# Substitutions in an antibody Fv designed against pseudouridine synthase D

The target was ribosomal large subunit pseudouridine synthase D from Enterobacteriaceae.

Target sequence: MAQRVQLTATISENQLGQRLDQALAEMFPDYSRSRIKEWILNQRVLVNGQLCDKPKEKVLGGEQVAIDAEIDEEIRFEAQDIPLDIVYEDDDILVINKPRDLVCASGRR

Starting Fv, numbered sequentially along each chain: VH: QVQLVQSGAEVKKPGASVKVSCKASGYDFTPFYMVWVRQAPGQGLEWMGDLSPYFNSIFYSENFKGRVTMTRDTSTSTVYMELSSLRSEDTAVYYCARYELIQRAFDHWGQGTLVTVSS VL: DIQMTQSPSSLSASVGDRVTITCQASQDVSNERSWYQQKPGKAPKLLIYYADKLEDGVPSRFSGSGSGQDYTLTISSLQPEDFATYYCLQTYSSSWTFGQGTKLEIK

Predicted structure:
């Protein structure tokens, strides 16, 4: 059973010089960095409307990102104790307590 | 001046297939999804699936999986929807529509293509 | 699949009336929901996207609201050209679902 993941956001100015995979993992904390890297390598990620398949590519800040990926059945584990939040982790999803504003540009062309 | 222009009406017999085209113009075709929606006479709207030309991704409704195939031709900015093993309950108007991730909505629609399935 | 249940199924109202149409989701779909108007023989037309954003060219008498599982389309002062069928749509889950529609007739 496949589930699709559709994500949008704008890379923060504070992320200047980060690798793309690192920047996206901070922006989308529900997903692990290795999952994000896989999506980039598999051409599931657009940066400013253009395909980017290089996880190491450095970001400048302000880039509009779109992700369209699929994940197989989710396996969920409940965290035993939460120092701050529930930790849910497998090959599909990593959830961390890191508040982030996801900014979606409203654009029609 | 976004336009989605669909192929003309079709009459088919049960068991046949139909292929409907949707040609896009007036915008950069590649970053947008094309969605297929149908409406049986006197009924509501039913999502069939969607295709992203750029992500090369296709997602089908389970109600049509196995009978529907969506393809695209980026050189002509055209997407196709083919429905096989037609039955009389497949008689409907078939719409294409444009979807964009930021809006999460279908902002432009084709004129519709009537497909009639009868003996 | 997420069910989207509209109410009422139909209604009649007079020019100038405030009209509300509701859409109840079987689970919270966040802001990934939209409203469409369809006149007989025509393709649907987008009115409201991303929960409450007014589409360009749509009159400001249309507005979207609601949270959780209960969503509302409001027409603040009904006009003769507003007679149509209205649909809500969720694009939150992997499978996308329209409401069954609400037919609005002008008295």
């Amino acid at each position: 059973m496949a589930q699709r993941v559709q994500l949008t956001a704008t890379i923060s100015e504070n992320q200047l010089g980060q690798r793309l995979d690192q920047a996206l993992a901070e922006m989308f904390p529900d997903y692990s960095r290795s999952r994000i890297k896989e999506w980039i390598l598999n051409q599931r990620v657009l940066v400013n409307g253009q395909l980017c398949d290089k996880p190491k590519e450095k970001v400048l800040g302000g880039e509009q990102v779109a992700i369209d990926a699929e994940i197989d059945e989710e396996i969920r584990f409940e965290a035993q104790d939460i120092p701050l939040d529930i930790v849910y982790e497998d090959d599909d999803i990593l959830v961390i307590n890191k508040p982030r504003d996801l900014v979606c540009a409203s654009g029609r062309r | 001046q976004v336009q989605l222009v669909q192929s003309g009406a079709e009459v088919k017999k049960p068991g046949a297939s139909v292929k409907v085209s949707c040609k896009a113009s007036g915008y950069d075709f590649t970053p947008f999804y094309m969605v297929w929606v149908r409406q049986a006479p006197g009924q509501g709207l039913e999502w069939m699936g969607d295709l992203s030309p750029y992500f090369n991704s296709i997602f089908y409704s389970e109600n049509f999986k196995g009978r529907v195939t969506m393809t695209r031709d980026t050189s002509t900015s055209t997407v196709y929807m083919e429905l096989s093993s037609l039955r009389s309950e497949d008689t409907a108007v078939y719409y294409c529509a444009r979807y964009e991730l930021i809006q999460r909505a279908f902002d432009h629609w084709g004129q519709g293509t009537l497909v009639t399935v009868s003996s | 699949d997420i069910q989207m249940t509209q109410s009422p199924s139909s209604l009649s109202a007079s020019v100038g009336d405030r009209v509300t149409i509701t859409c109840q989701a079987s689970q919270d779909v966040s802001n990934e929901r939209s409203w469409y108007q369809q006149k007989p023989g025509k393709a649907p037309k987008l009115l409201i996207y991303y929960a409450d954003k007014l589409e360009d060219g749509v009159p400001s008498r249309f507005s979207g609201s609601g949270s959780g599982q209960d969503y509302t389309l409001t027409i603040s002062s009904l006009q003769p050209e507003d007679f149509a069928t209205y649909y809500c749509l969720q694009t939150y889950s992997s499978s996308w679902t329209f409401g069954q529609g609400t037919k609005l007739e002008i008295k």

Every structure and outcome here came from a computational prediction of the interface, and none was measured in a laboratory.

## The heavy-chain loops

In the first candidate, heavy-chain Y33D and S57P, predicted binding suffered severely relative to the starting design, which served as the reference. Heavy-chain Y33 had hydrogen-bonded to target Q6 and D68 and rested against D68, while heavy-chain S57 had given D68 another hydrogen bond. The candidate could not be placed reliably on the target. An aspartate near D68 may have been repelled, and proline may have distorted CDR-H2, but the two effects could not be separated. Neither substitution was kept.

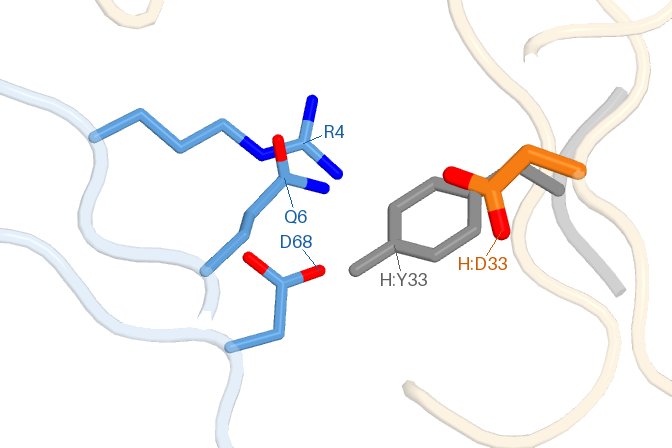
Heavy-chain Y33D with target R4, Q6 and D68, showing the old side chain in gray, the new one in orange and target residues in blue. The close-ups each come from a single predicted structure, whose polar contacts are dashed; the text goes by what most predictions agree on, which may be fewer bonds.

There was reason to expect that heavy-chain Y54G and I102L together made binding neither stronger nor weaker. The tyrosine had lain against target L46, Q50 and L51 and hydrogen-bonded to the L51 backbone, whereas glycine only grazed Q43, L46 and L51. In CDR-H3, leucine kept the isoleucine's contact with target T8 but lost Q64, and elsewhere heavy-chain F55 gained contact with target I67. The tyrosine ring therefore seemed dispensable, unless the other changes had offset its loss. The reference was unchanged.

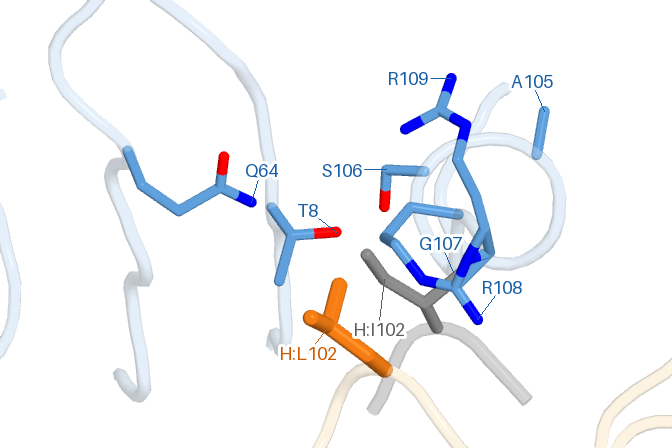
Heavy-chain I102L with target residues including T8 and Q64.

## CDR-L3 and the heavy-chain loops

Per the model, binding after light-chain S93Y moved neither up nor down relative to the reference. The serine had only brushed target R4, and the tyrosine found no lasting partner. This CDR-L3 position appeared to lie at the margin of the interface, where a large ring could fit without contributing. The serine was retained.

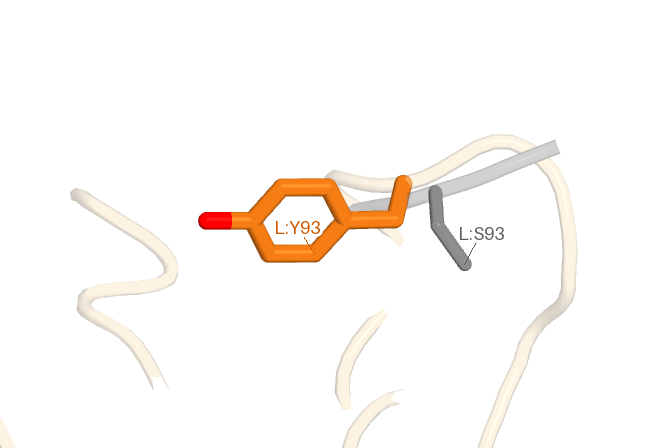
Light-chain S93Y, with no target residue near enough to be drawn.

In the candidate carrying heavy-chain E100L and light-chain W96L, predicted recognition of the target was far poorer. The glutamate had made no consistent target contact, but the tryptophan had packed against target R4. No dependable arrangement of the new complex emerged. An indole offers arginine a broad, electron-rich face that leucine lacks, making its loss a plausible cause, although removing a charge from CDR-H3 might also have altered that loop. Both substitutions were discarded.

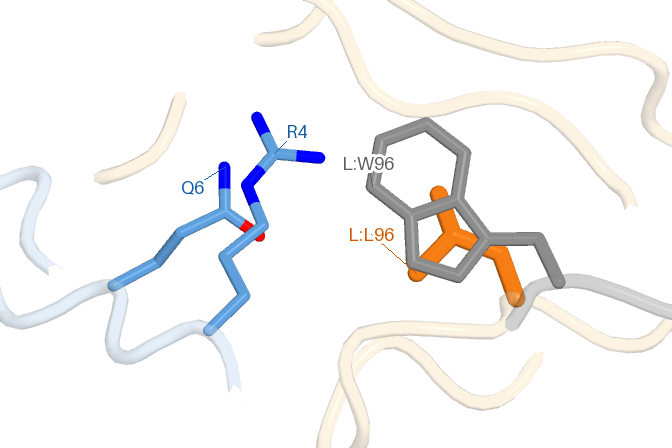
Light-chain W96L with target R4 and Q6.

## CDR-H2 and CDR-H3 around target D68

The combination of heavy-chain F55I and light-chain S93I hurt predicted binding. The phenylalanine had covered target R44, V45, L46 and D68, with a hydrogen bond from its own backbone to R44; the serine had scarcely reached the target. The candidate's position was too uncertain for new contacts to be assigned. Since light-chain position 93 had already tolerated tyrosine, suspicion fell on the shorter, β-branched isoleucine at heavy-chain position 55, though it was not tested alone. The reference stood.

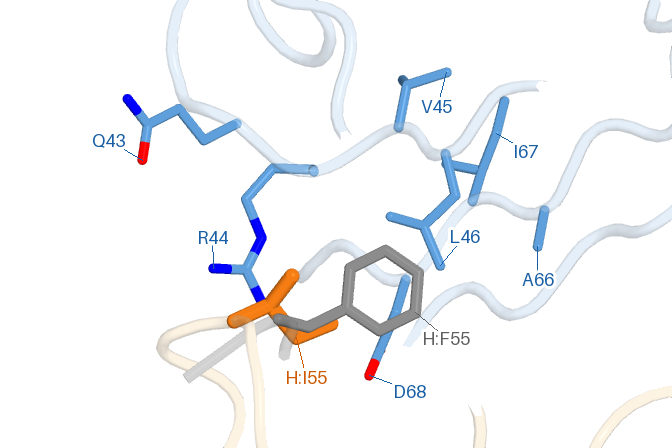
Heavy-chain F55I, superimposed on the reference pose, with target residues including R44, V45, L46 and D68.

The binder was next changed by heavy-chain S57D alone, and what followed for modelled binding was severe impairment. The serine hydroxyl had hydrogen-bonded to target D68, and with aspartate the model settled on no reliable complex. The substitution would have put one carboxylate beside another, so charge repulsion was the likely explanation. It was not kept.

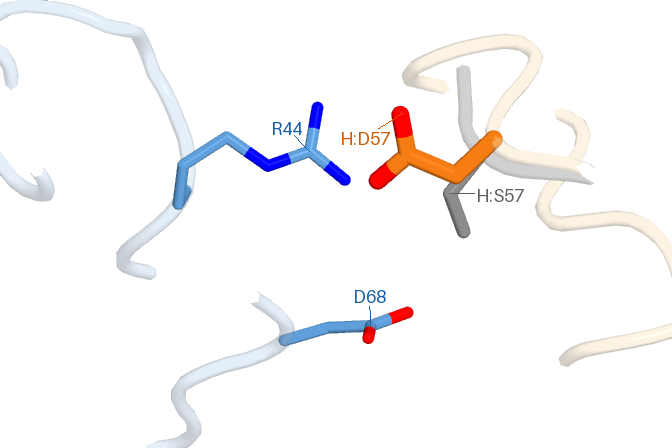
Heavy-chain S57D, superimposed on the reference pose, with target R44 and D68.

With heavy-chain L101M and I102H, predicted binding improved. The leucine had contacted target Q6, T8 and A66; methionine kept these and extended to I67 and D68. Histidine stayed against target T8 but gave up the isoleucine's contact with Q64. The longer, unbranched methionine may have followed the surface of the target's strands more closely, but the gain could be credited only to the pair. This candidate became the reference.

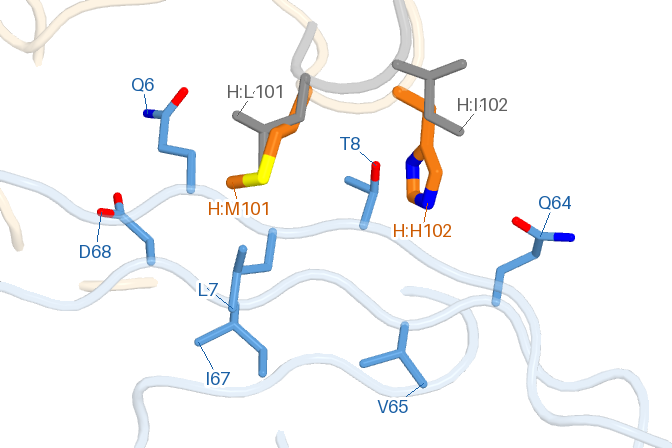
Heavy-chain L101M and I102H with target residues including Q6, T8, Q64, I67 and D68.

## The surroundings of target R4

There was reason to expect that heavy-chain D50Y made binding much weaker. The aspartate had formed a salt bridge with target R4, and the tyrosine candidate had no well-defined binding position. Tyrosine removed the complementary charge and added bulk near an arginine already flanked by heavy-chain F59 and light-chain W96. Either effect could have accounted for the loss, and the aspartate was retained.

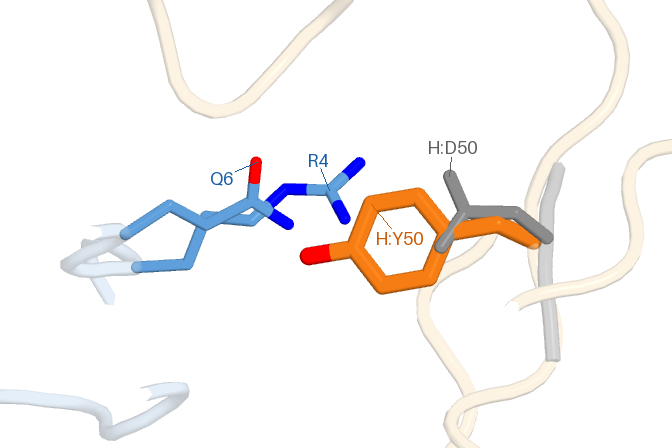
Heavy-chain D50Y, superimposed on the reference pose, with target R4 and Q6.

Per the model, binding after heavy-chain D50W and Y54W moved sharply downward. The first substitution again removed the acidic partner of target R4, while the second enlarged the ring beside target L46 and L51. No trustworthy contacts could be read from the result. By analogy with heavy-chain D50Y, the change at position 50 was probably sufficient, which left the effect of tryptophan at position 54 unknown. Neither was carried forward.

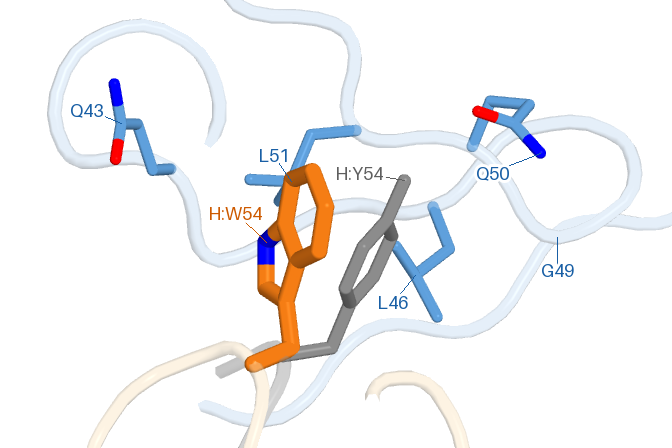
Heavy-chain Y54W, superimposed on the reference pose, with target Q43, L46, G49, Q50 and L51.

In the light-chain S94P candidate, computed recognition of the target was poorer. The serine had made hydrogen bonds with target R4 that involved the backbones of both residues. Proline merely rested against R4, and the bond from heavy-chain Y33 to target Q6 also disappeared. Proline has neither a hydroxyl nor an amide hydrogen, and its packing apparently did not replace the polar attachment. The reference stayed as it was.

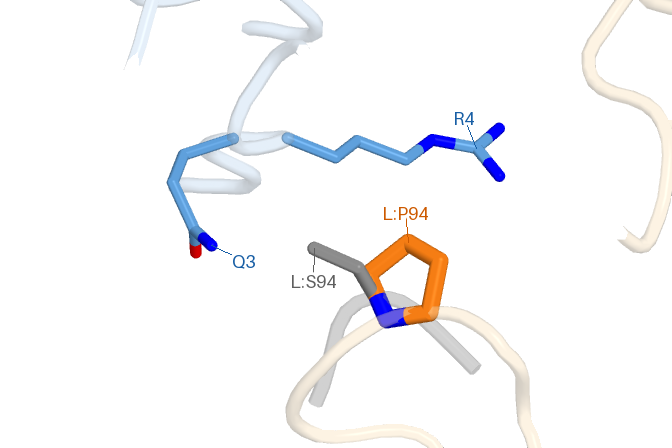
Light-chain S94P with target Q3 and R4.

The pairing of heavy-chain Y33K and D50S greatly hurt predicted binding. It removed both the tyrosine that linked target Q6 and D68 and the aspartate that paired with target R4, and no convincing complex remained. Serine was unlikely to crowd the site, so the feature shared by all substitutions at heavy-chain position 50 was loss of charge. The lysine, which brought a positive charge toward target R4, could also have been responsible. Both were set aside.

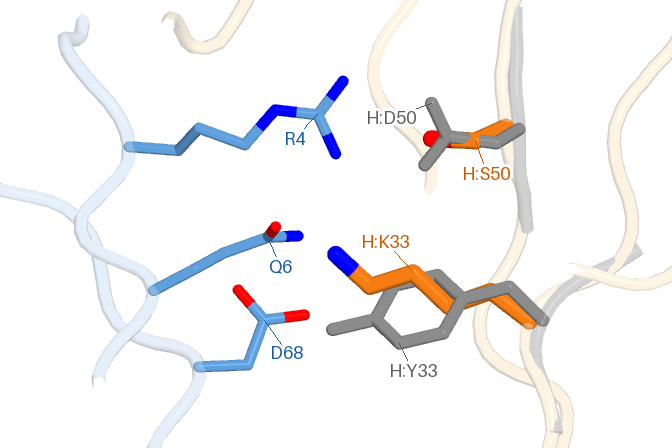
Heavy-chain Y33K and D50S, superimposed on the reference pose, with target R4, Q6 and D68.

The binder was then changed by heavy-chain F59Y and light-chain S94T, and what followed for predicted binding was enhancement. Tyrosine preserved the ring contact with target R4 and added packing and a hydrogen bond to E70. Threonine no longer bonded through its own backbone, but it kept a hydrogen bond to the backbone of target R4, packed against that residue and bonded to Q3. Heavy-chain Y99 also gained packing with target Q6, and heavy-chain R104 a hydrogen bond to target T8. Each substitution added one small group while preserving the existing chemistry, which may explain why the site accepted them, though their separate contributions were unresolved. Both entered the reference.

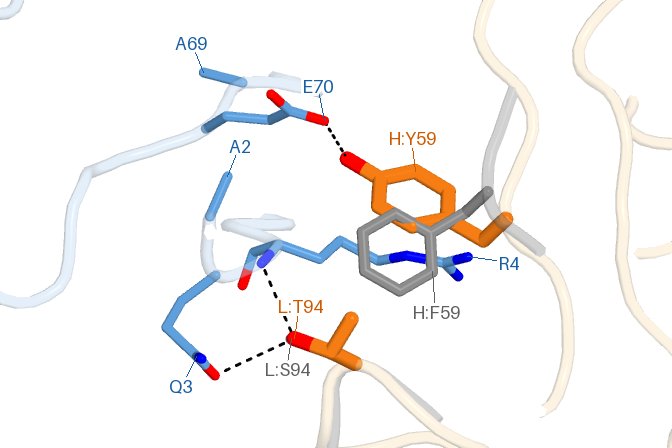
Heavy-chain F59Y and light-chain S94T with target A2, Q3, R4, A69 and E70.

## CDR-L3 and the tip of CDR-H2

When light-chain S93Y was tried on this reference, predicted binding was essentially unaffected. Where serine had only skimmed target R4, tyrosine now lay against M1 and E73. Light-chain Y92 gained a hydrogen bond to target Q3, and heavy-chain F55 reached target A66 and I67. However, heavy-chain F55 and S57 lost their hydrogen bonds to target R44 and D68, respectively, and heavy-chain M101 lost contact with target I67. The gains and losses appeared to cancel, and the substitution was not adopted.

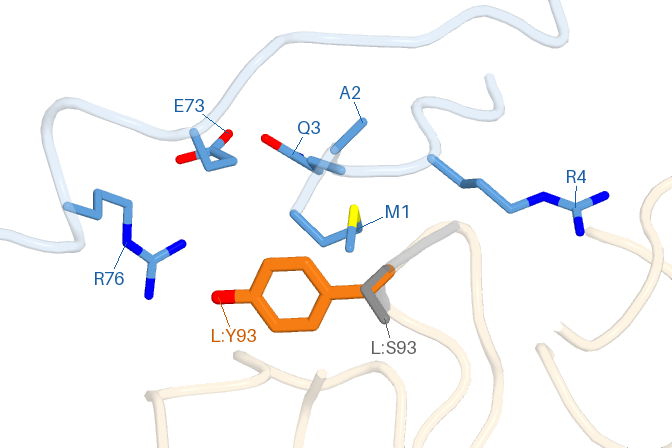
Light-chain S93Y, with the reference binder superimposed on the new pose, beside target residues including M1, R4 and E73.

There was reason to expect that heavy-chain Y54I made binding stronger. In this reference the tyrosine contacted only target L46 and L51, without its original hydrogen bond. Isoleucine kept both contacts, and the neighboring heavy-chain F55 now reached target L51 too. A compact aliphatic side chain may have suited the two leucines while leaving room for the phenylalanine. The bond from heavy-chain S57 to target D68 was lost, suggesting that the earlier damage from aspartate at position 57 had involved more than a missing hydrogen bond. This candidate became the reference.

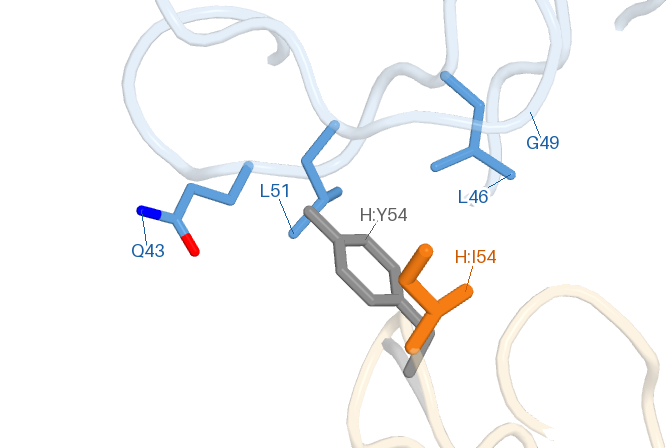
Heavy-chain Y54I with target Q43, L46, G49 and L51.

Per the model, binding after light-chain W96T fell far below that of the reference. The tryptophan had lain against target R4, whereas threonine made no persistent contact. Heavy-chain Y33 lost its hydrogen bond to target Q6, and heavy-chain F55 lost its bond to target R44 and its contact with L51. New contacts from heavy-chain F55 to target A66 and I67, and from heavy-chain N56 to the backbone of target N42, did not compensate. Consistent with the earlier leucine candidate, the indole seemed to help seat the whole interface, and it was retained.

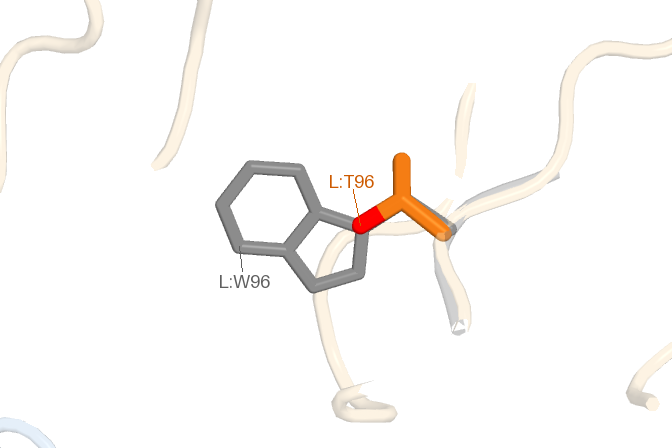
Light-chain W96T, with the reference binder superimposed on the new pose and no target residue near enough to be drawn.

## The interface as a whole

The best design carried heavy-chain Y54I, F59Y, L101M and I102H together with light-chain S94T. Its predicted binding was far better than that of the starting design, and its interface was modelled with confidence.

Final Fv: VH: QVQLVQSGAEVKKPGASVKVSCKASGYDFTPFYMVWVRQAPGQGLEWMGDLSPIFNSIYYSENFKGRVTMTRDTSTSTVYMELSSLRSEDTAVYYCARYEMHQRAFDHWGQGTLVTVSS VL: DIQMTQSPSSLSASVGDRVTITCQASQDVSNERSWYQQKPGKAPKLLIYYADKLEDGVPSRFSGSGSGQDYTLTISSLQPEDFATYYCLQTYSTSWTFGQGTKLEIK

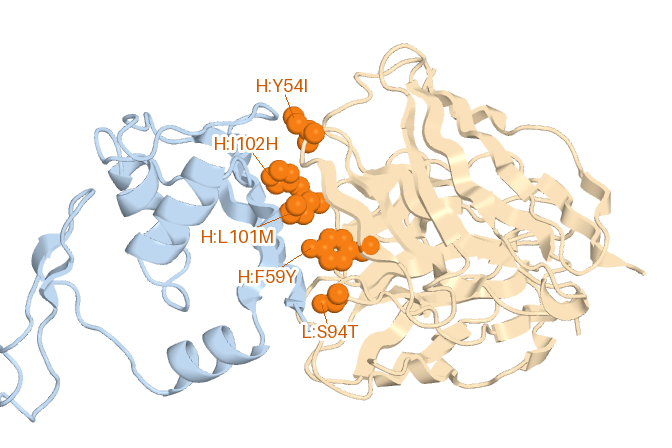
The final complex, with the target in pale blue, the binder in pale orange and side chains that differ from the start as orange spheres.

The predictions favored a binder that surrounded target R4 with an acid at heavy-chain position 50, tryptophan at light-chain position 96, an aromatic ring at heavy-chain position 59 and a small hydroxyl-bearing residue at light-chain position 94. Tyrosine and threonine, as a pair, were preferred at the last two.

Along the target's strands, the favored design used heavy-chain Y33, Y99 and R104 as hydrogen-bond partners for target Q6, with Y33 also engaging target D68. Heavy-chain M101 supplied flexible nonpolar packing, accompanied by H102, which in the final model bonded to the backbone of target V65. Over target L46 and L51, the predictions favored isoleucine at heavy-chain position 54 beside phenylalanine at 55.

They argued against removing the acid or the indole beside target R4, bringing a carboxylate near target D68, and placing proline at light-chain position 94. Charged residues at heavy-chain position 33 and isoleucine at 55 were also suspect, although tested only in pairs. Tyrosine at light-chain position 93 offered no predicted benefit, even when it made new contacts.